Interviewer: The target is a DUF2969 domain-containing protein from Ligilactobacillus, possibly one domain of a longer chain. The binder is a nanobody.
Target sequence: MTNVLKINDGEKLRIDFEQNLAFLISANGKDELGEVNEIDNGLFEYLDYNNGELVQLKAFSRGEVLSKLQKLVHKEE
Starting design: QVQLVESGGALVQPGGSLRLSCAASGFISSRAIVRWYRQAPGKEREWVAGMALIGSSKSYEDSVKGRFTISRDDARNTVYLQMNSLKPEDTAVYYCNVYSRRDYWGQGTQVTVSS
How does the starting design sit?

Designer: It lies across the target's strands, using all three CDR loops and some framework. I number each chain sequentially, not by an antibody scheme. In CDR1, binder R31 forms a salt bridge with target E32 and packs on Y49, I33 rests on L47 and L54, and R35 pairs with E45 while packing on I39. From the framework, the Y37 side chain hydrogen-bonds to the backbone of I39, and W47 covers I39, D40, L43 and Q56, with its own backbone hydrogen-bonding to D40. In CDR2, A52 touches L54, I54 touches L47, S59 touches Q56, and S57 packs on E53 and L54, its side chain also hydrogen-bonding to the L54 backbone. In CDR3, Y99 hydrogen-bonds to N20 and packs on N37.

Interviewer: How firmly is any of this known?

Designer: It is all computed. A structure prediction model supplies both the poses and the binding outcomes, and no assay has tested them. "The reference" means the best design so far, which is where each new design begins.

Interviewer: I'm thinking about I33->V plus G55->P for the binder. Worth it?

Designer: Probably not; binding is predicted to fall by a large margin, so the reference stays. V33 keeps L54 but loses L47, perhaps because valine is smaller. P55 gains contacts with N51 and G52, and Y99 reaches E35, yet S57 loses both its packing and its hydrogen bond at L54. The two substitutions can't be separated.

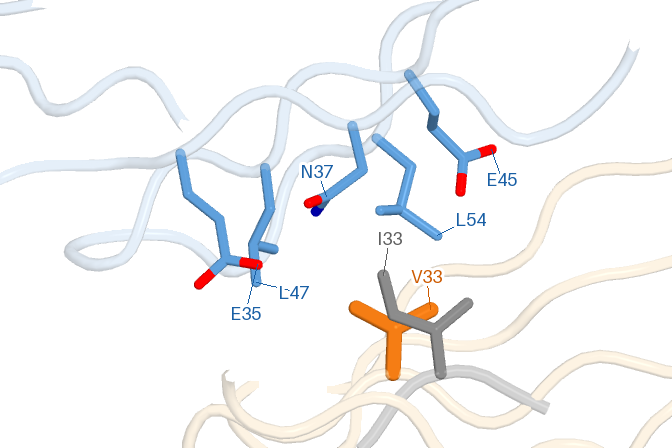
Close-up of I33->V, with the old side chain in gray, the new one in orange and target residues including L47, L54 and E45 in blue. The close-ups each come from a single predicted structure, whose polar contacts are dashed; some don't hold up in repeat predictions, and the text doesn't count them.

Interviewer: Does R31->Y + G50->E + Y99->I give the binder better affinity than the reference has?

Designer: No, much poorer affinity is predicted, and the reference is unchanged. The model doesn't settle on a pose, so only the old contacts can be discussed. R31 had its charge pair with E32, and Y99 its hydrogen bond to N20. Neither tyrosine at 31 nor isoleucine at 99 can replace those in kind. G50 made only marginal contact with L54, so the part E50 plays is unclear.

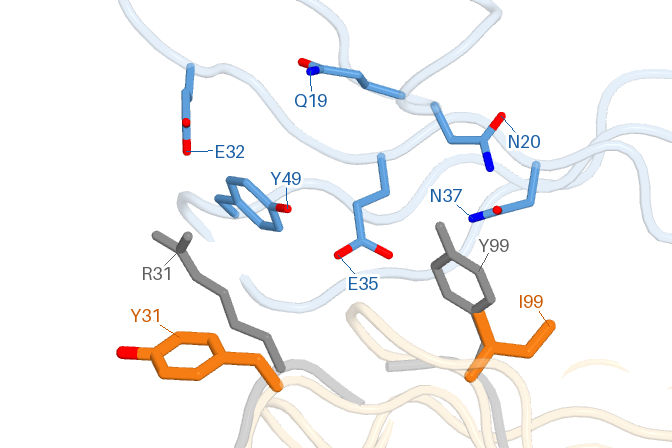
Close-up of R31->Y and Y99->I, laid onto the earlier pose, near target residues E32, Y49, N20 and N37.

Interviewer: If G50->L and Y99->F were made, would binding to the target suffer?

Designer: Yes, it is predicted to suffer badly, and the reference stands. Phenylalanine keeps the aromatic ring of Y99 but has no hydroxyl, so it can't make the side-chain hydrogen bond to N20. That may be part of the cause, but L50 arrives in the same design, and the variant's own contacts are too uncertain to read.

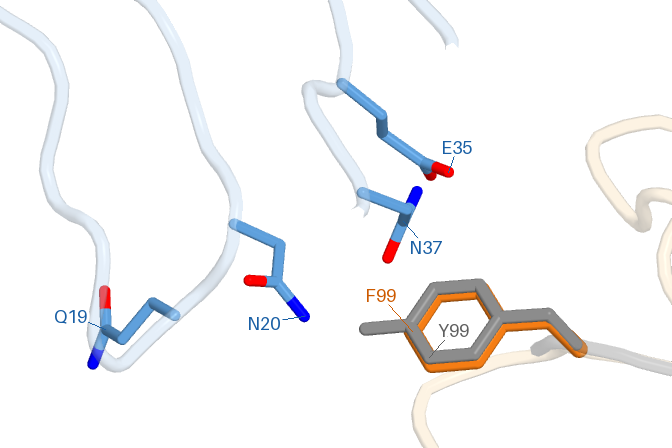
Close-up of Y99->F, laid onto the earlier pose, near target residues N20, E35 and N37.

Interviewer: Would the I33->R + R35->G design be preferred over the reference for engaging the target?

Designer: No, the reference is predicted to bind much better, and it is kept. In effect the arginine moves. R33 now forms the salt bridge with E45 and packs on N37, while G35 touches nothing steadily. The charge pair survives, but I33's packing on L47 and L54 is gone, and so is R35's on I39. The pose shifts too: Y37 no longer packs on I39, and W47 loses its backbone hydrogen bond to D40. One salt bridge apparently doesn't make up for all that.

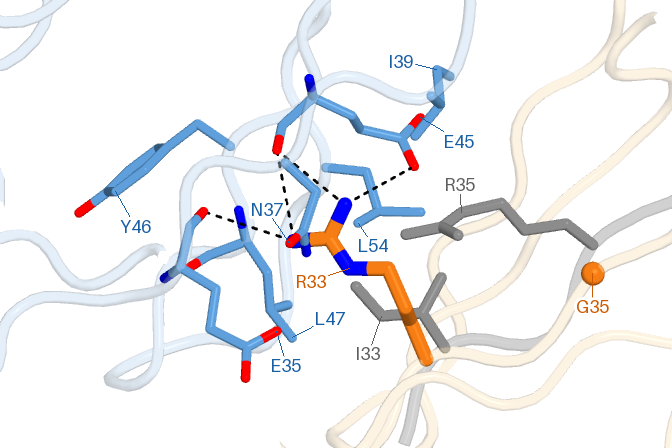
Close-up of I33->R and R35->G near target residues E45, I39, L47 and L54.

Interviewer: What about R31->P + I54->L + S59->Q? Worth it?

Designer: Probably not; a large drop in binding is predicted, and the reference carries on. Proline at 31 is uncharged, so the salt bridge with E32 can't form, which is a plausible cost. I54 had packed on L47 and S59 on Q56, but the variant's placement is too uncertain to show what L54 and Q59 do instead. The share owed to each substitution is unknown.

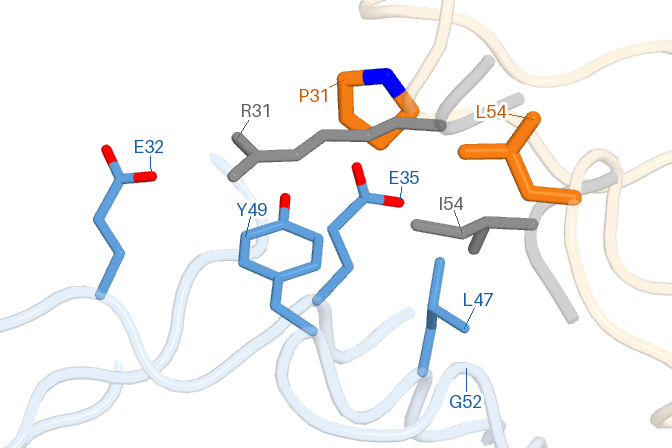
Close-up of R31->P and I54->L, laid onto the earlier pose, near target residues E32, L47, Y49 and G52.

Interviewer: Does R35->K + Y99->D give better affinity than the reference?

Designer: No, far poorer affinity is predicted, so nothing is carried forward. K35 keeps the positive charge that R35 offers E45. D99 is the likelier problem: it puts a negative charge where Y99 sat, close to target E35, and like charges repel. That is an inference, since the model gives no dependable pose for the pair.

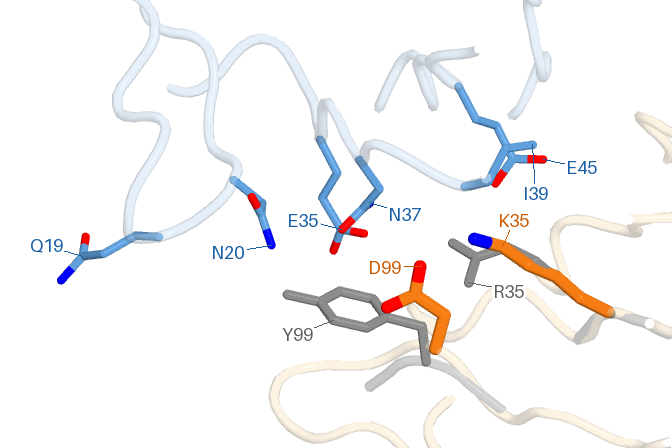
Close-up of Y99->D and R35->K, laid onto the earlier pose, near target residues N20, E35, I39 and E45.

Interviewer: If I54->A and S57->D were made, would binding suffer?

Designer: Yes, heavily, according to the prediction, and the reference remains. S57 sits against E53 and hydrogen-bonds to the backbone of L54. Aspartate there would bring a second negative charge beside E53, probably an unfavorable pairing. Alanine at 54 also offers less surface to L47 than isoleucine does. The new contacts can't be trusted, so the balance between the two stays open.

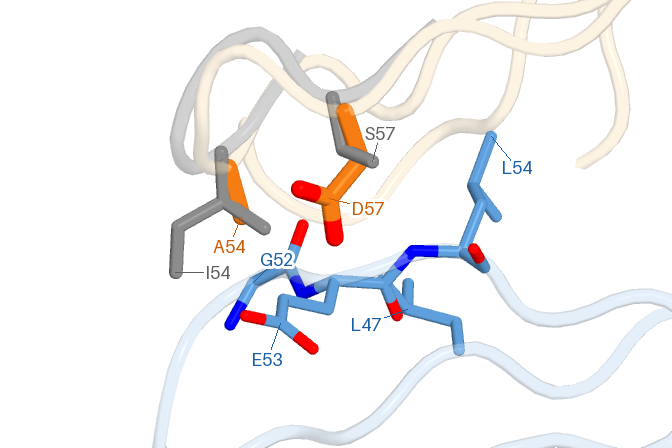
Close-up of S57->D and I54->A, laid onto the earlier pose, near target residues L47, G52, E53 and L54.

Interviewer: Would R31->N + I33->F + S59->Q be preferred over the reference?

Designer: No, the reference is predicted to bind far better, and it stays in place. Asparagine is polar but carries no charge, so R31's salt bridge with E32 is lost. F33 is still hydrophobic but larger than the isoleucine that packed on L47 and L54, and it may not fit the same space. S59's contact with Q56 is also disturbed. With no reliable pose, these remain possibilities.

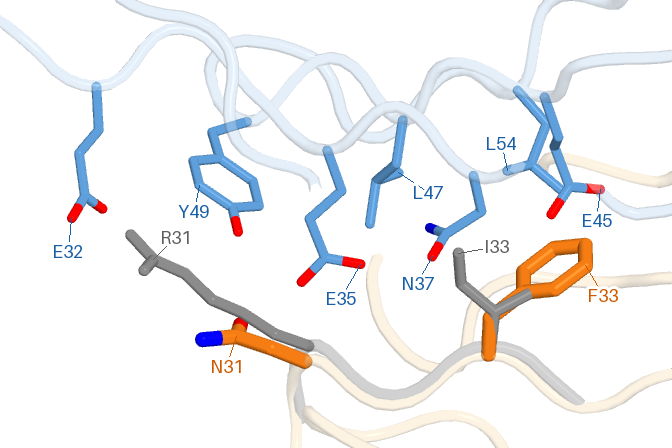
Close-up of I33->F and R31->N, laid onto the earlier pose, near target residues E32, Y49, L47 and L54.

Interviewer: I33->R + S59->R + Y99->P: worth it?

Designer: Probably not; binding is predicted to fall sharply, leaving the reference as it was. R33 would put a charge where isoleucine had met two leucines, L47 and L54. P99 has no side-chain group to hydrogen-bond with N20 as Y99 did. Either could hurt, and S59->R changes the contact at Q56 as well. The model can't place this variant with confidence.

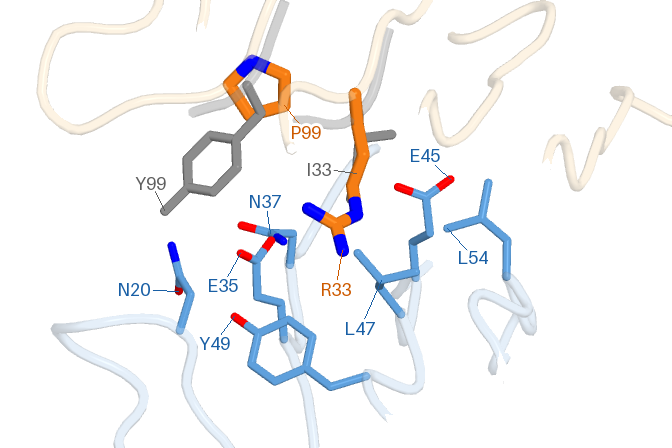
Close-up of I33->R and Y99->P, laid onto the earlier pose, near target residues L47, L54, N20 and N37.

Interviewer: Does I33->F + S57->D + Y99->L give better affinity?

Designer: No, much poorer affinity is predicted, and the reference holds. Three contact points change at once: I33 on L47 and L54, S57 on E53 and L54, and Y99 on N20 and N37. L99 can't hydrogen-bond through its side chain, and D57 again sets a negative charge near E53. Both fit the result, but the uncertain pose confirms neither.

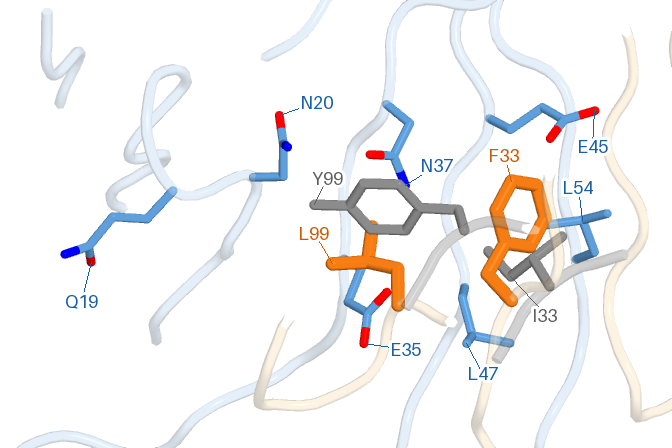
Close-up of I33->F and Y99->L near target residues L47, L54, N20 and N37.

Interviewer: If I33->L and S57->F were made, would binding suffer?

Designer: Yes, by a large predicted margin, so the reference is retained. Leucine is close to isoleucine in size and greasiness, which makes F57 the natural suspect: it is bulky and lacks the hydroxyl that lets S57 hydrogen-bond to the L54 backbone. The design doesn't isolate it, though, and its contacts can't be read with any assurance.

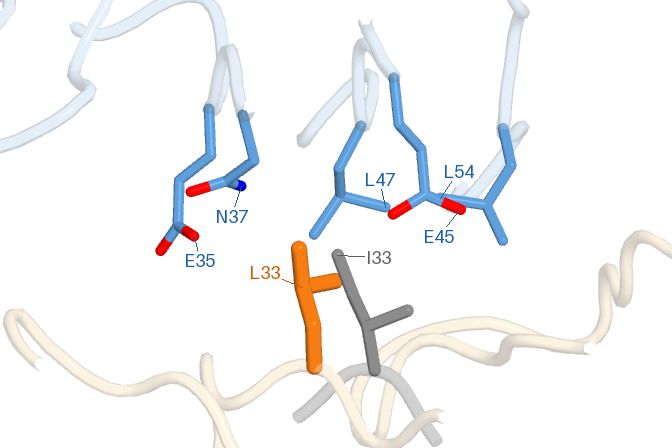
Close-up of I33->L near target residues E45, L47 and L54.

Interviewer: Would R31->V + G50->L + S57->Y be preferred over the reference?

Designer: No, the reference is predicted to bind far better, and it goes forward unchanged. V31 gives up the charge that paired with E32. Y57 does have a hydroxyl, but on a much larger side chain than serine's, so it may not fit against E53 and L54. L50 adds bulk as well. The pose is too doubtful to rank the three.

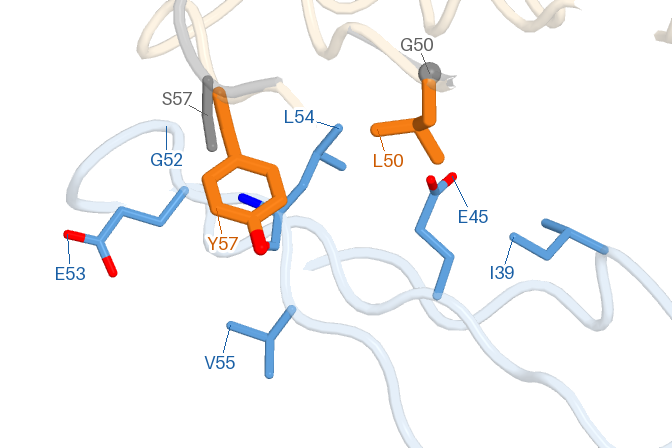
Close-up of S57->Y and G50->L, laid onto the earlier pose, near target residues G52, E53, L54 and I39.

Interviewer: And I33->L + I54->L + Y99->W, is that worth it?

Designer: Probably not; binding is predicted to fall, though less steeply than in the designs so far. The reference is still the starting design. Here the contacts are readable. W99 packs on N20 and N37 and hydrogen-bonds to E35 and N37, while L54 moves to Y49 and G52. Against that, L33 keeps L47 but loses L54, R35 loses its salt bridge with E45, and Y37 no longer packs on I39. The losses in the center may outweigh the gains at the edge.

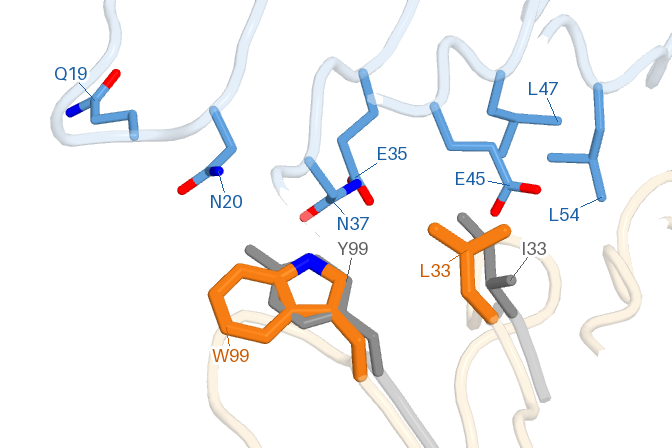
Close-up of Y99->W and I33->L near target residues N20, E35, N37 and L47.

Interviewer: Does V34->Y + Y99->R give better affinity than the reference?

Designer: Yes, better affinity is predicted, and both substitutions are carried into a new reference. R99 keeps the hydrogen bond to N20 and the packing on N37, then adds a hydrogen bond to N37 and a salt bridge with E35. Positive charge facing negative charge is a sensible reason for the gain. I33 also picks up contact with E45. Position 34 has no steady target contact before or after, so the contacts don't show what Y34 contributes.

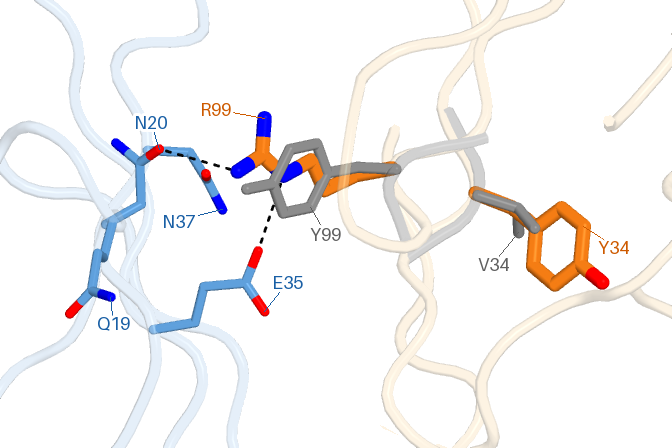
Close-up of Y99->R and V34->Y near target residues N20, E35 and N37.

Interviewer: From that new reference, if R35->P, A52->K and S59->H were made, would binding suffer?

Designer: Yes, a large loss is predicted, and the reference with Y34 and R99 stays. P35 can't form the salt bridge R35 has with E45, a likely cost. In this reference, A52 packs on L47 and L54 and S59 hydrogen-bonds to Q56, so K52 would also bring a charge to a greasy patch. The variant's pose is unclear, and the three effects can't be told apart.

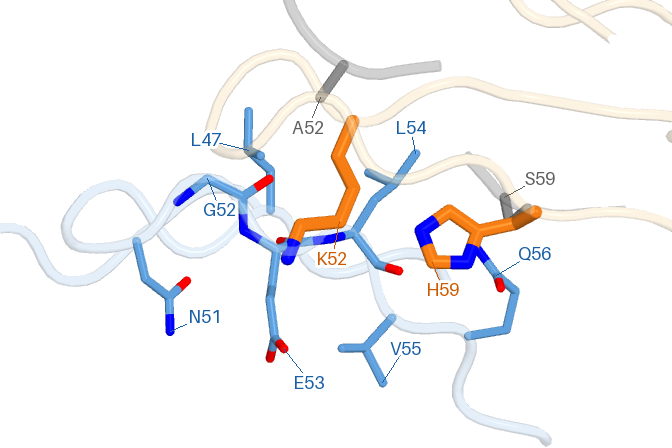
Close-up of A52->K and S59->H, laid onto the earlier pose, near target residues L47, L54, E53 and Q56.

Interviewer: Would L53->V + I54->L + R101->G be preferred over the reference?

Designer: Yes, it is predicted to bind better, and all three substitutions join the reference. I54 packs only on G52 in the previous reference; L54 packs on G52 and Y49. S59 regains packing on Q56. Positions 53 and 101 make no steady target contact in either design. The extra contact from L54 may help, but the design doesn't isolate it.

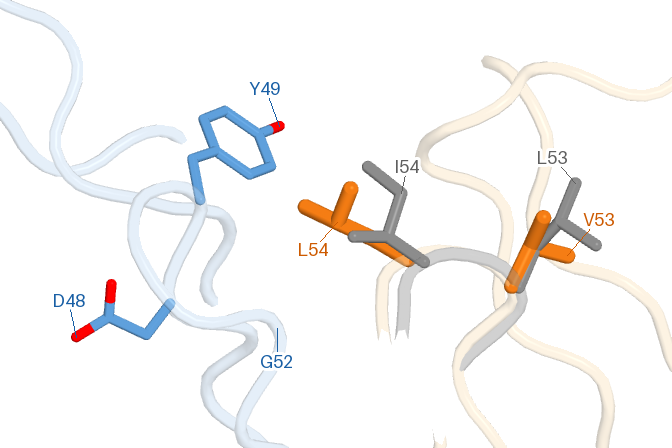
Close-up of I54->L and L53->V near target residues D48, Y49 and G52.

Interviewer: Starting from there, R35->G plus G55->F. Worth it?

Designer: Probably not; binding is predicted to drop a long way, and the reference stays. G35 makes no steady contact, so the salt bridge with E45 and the packing on I39 both vanish. F55 packs on N51, but S57 shifts its hydrogen bond from the L54 backbone to that of G52 and loses E53, while I33 loses E45. The lost charge pair is a reasonable partial explanation.

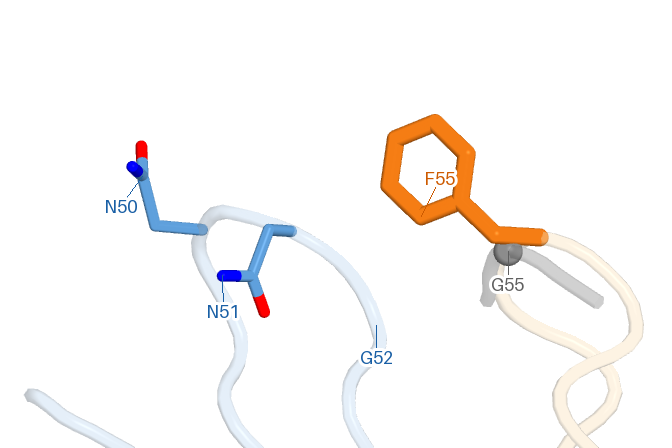
Close-up of G55->F near target residues N50, N51 and G52.

Interviewer: So which design finishes on top?

Designer: The one carrying V34->Y, L53->V, I54->L, Y99->R and R101->G. It is predicted to bind far better than the starting design, with a confidently modelled interface.
Final design: QVQLVESGGALVQPGGSLRLSCAASGFISSRAIYRWYRQAPGKEREWVAGMAVLGSSKSYEDSVKGRFTISRDDARNTVYLQMNSLKPEDTAVYYCNVRSGRDYWGQGTQVTVSS

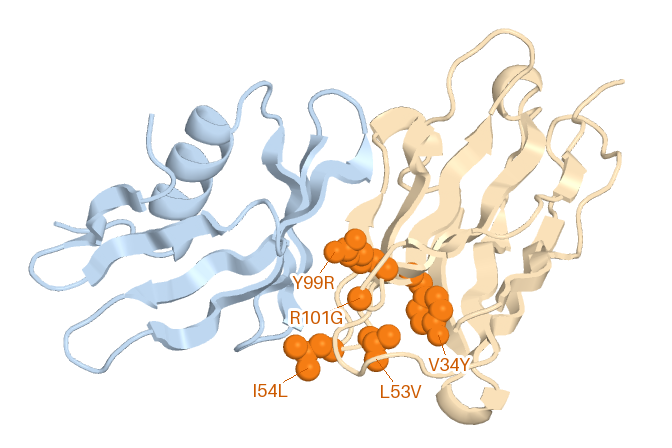
The whole final complex, with the target in pale blue, the binder in pale orange and the side chains that differ from the start as orange spheres.

Interviewer: What does this target want from a binder?

Designer: The predictions favor matching its acidic residues with arginines: R31 for E32, R35 for E45 and R99 for E35. Position 99 has the clearest evidence. Isoleucine, phenylalanine, aspartate, proline, leucine and tryptophan all appear in designs predicted to be weaker, while arginine appears in one predicted to be stronger, alongside a substitution that touches nothing.

Between those charges, keep I33 against L47 and L54. Valine, leucine, phenylalanine and arginine there all came with predicted losses, though never alone. Keep Y37 and W47 over I39 and its neighbors; no design replaces them, so their contacts are the only evidence.

In CDR2, keep position 57 a small serine that can hydrogen-bond to the L54 backbone, and avoid aspartate beside E53 or large aromatics. Serine at 59 and alanine at 52 also look worth keeping. Leucine at 54 is less certain: it appears in two weaker designs and one stronger one, so its value may depend on its partners. Be wary of adding bulk at G50 or G55, since every design that did so was predicted to be weaker, again always in combination.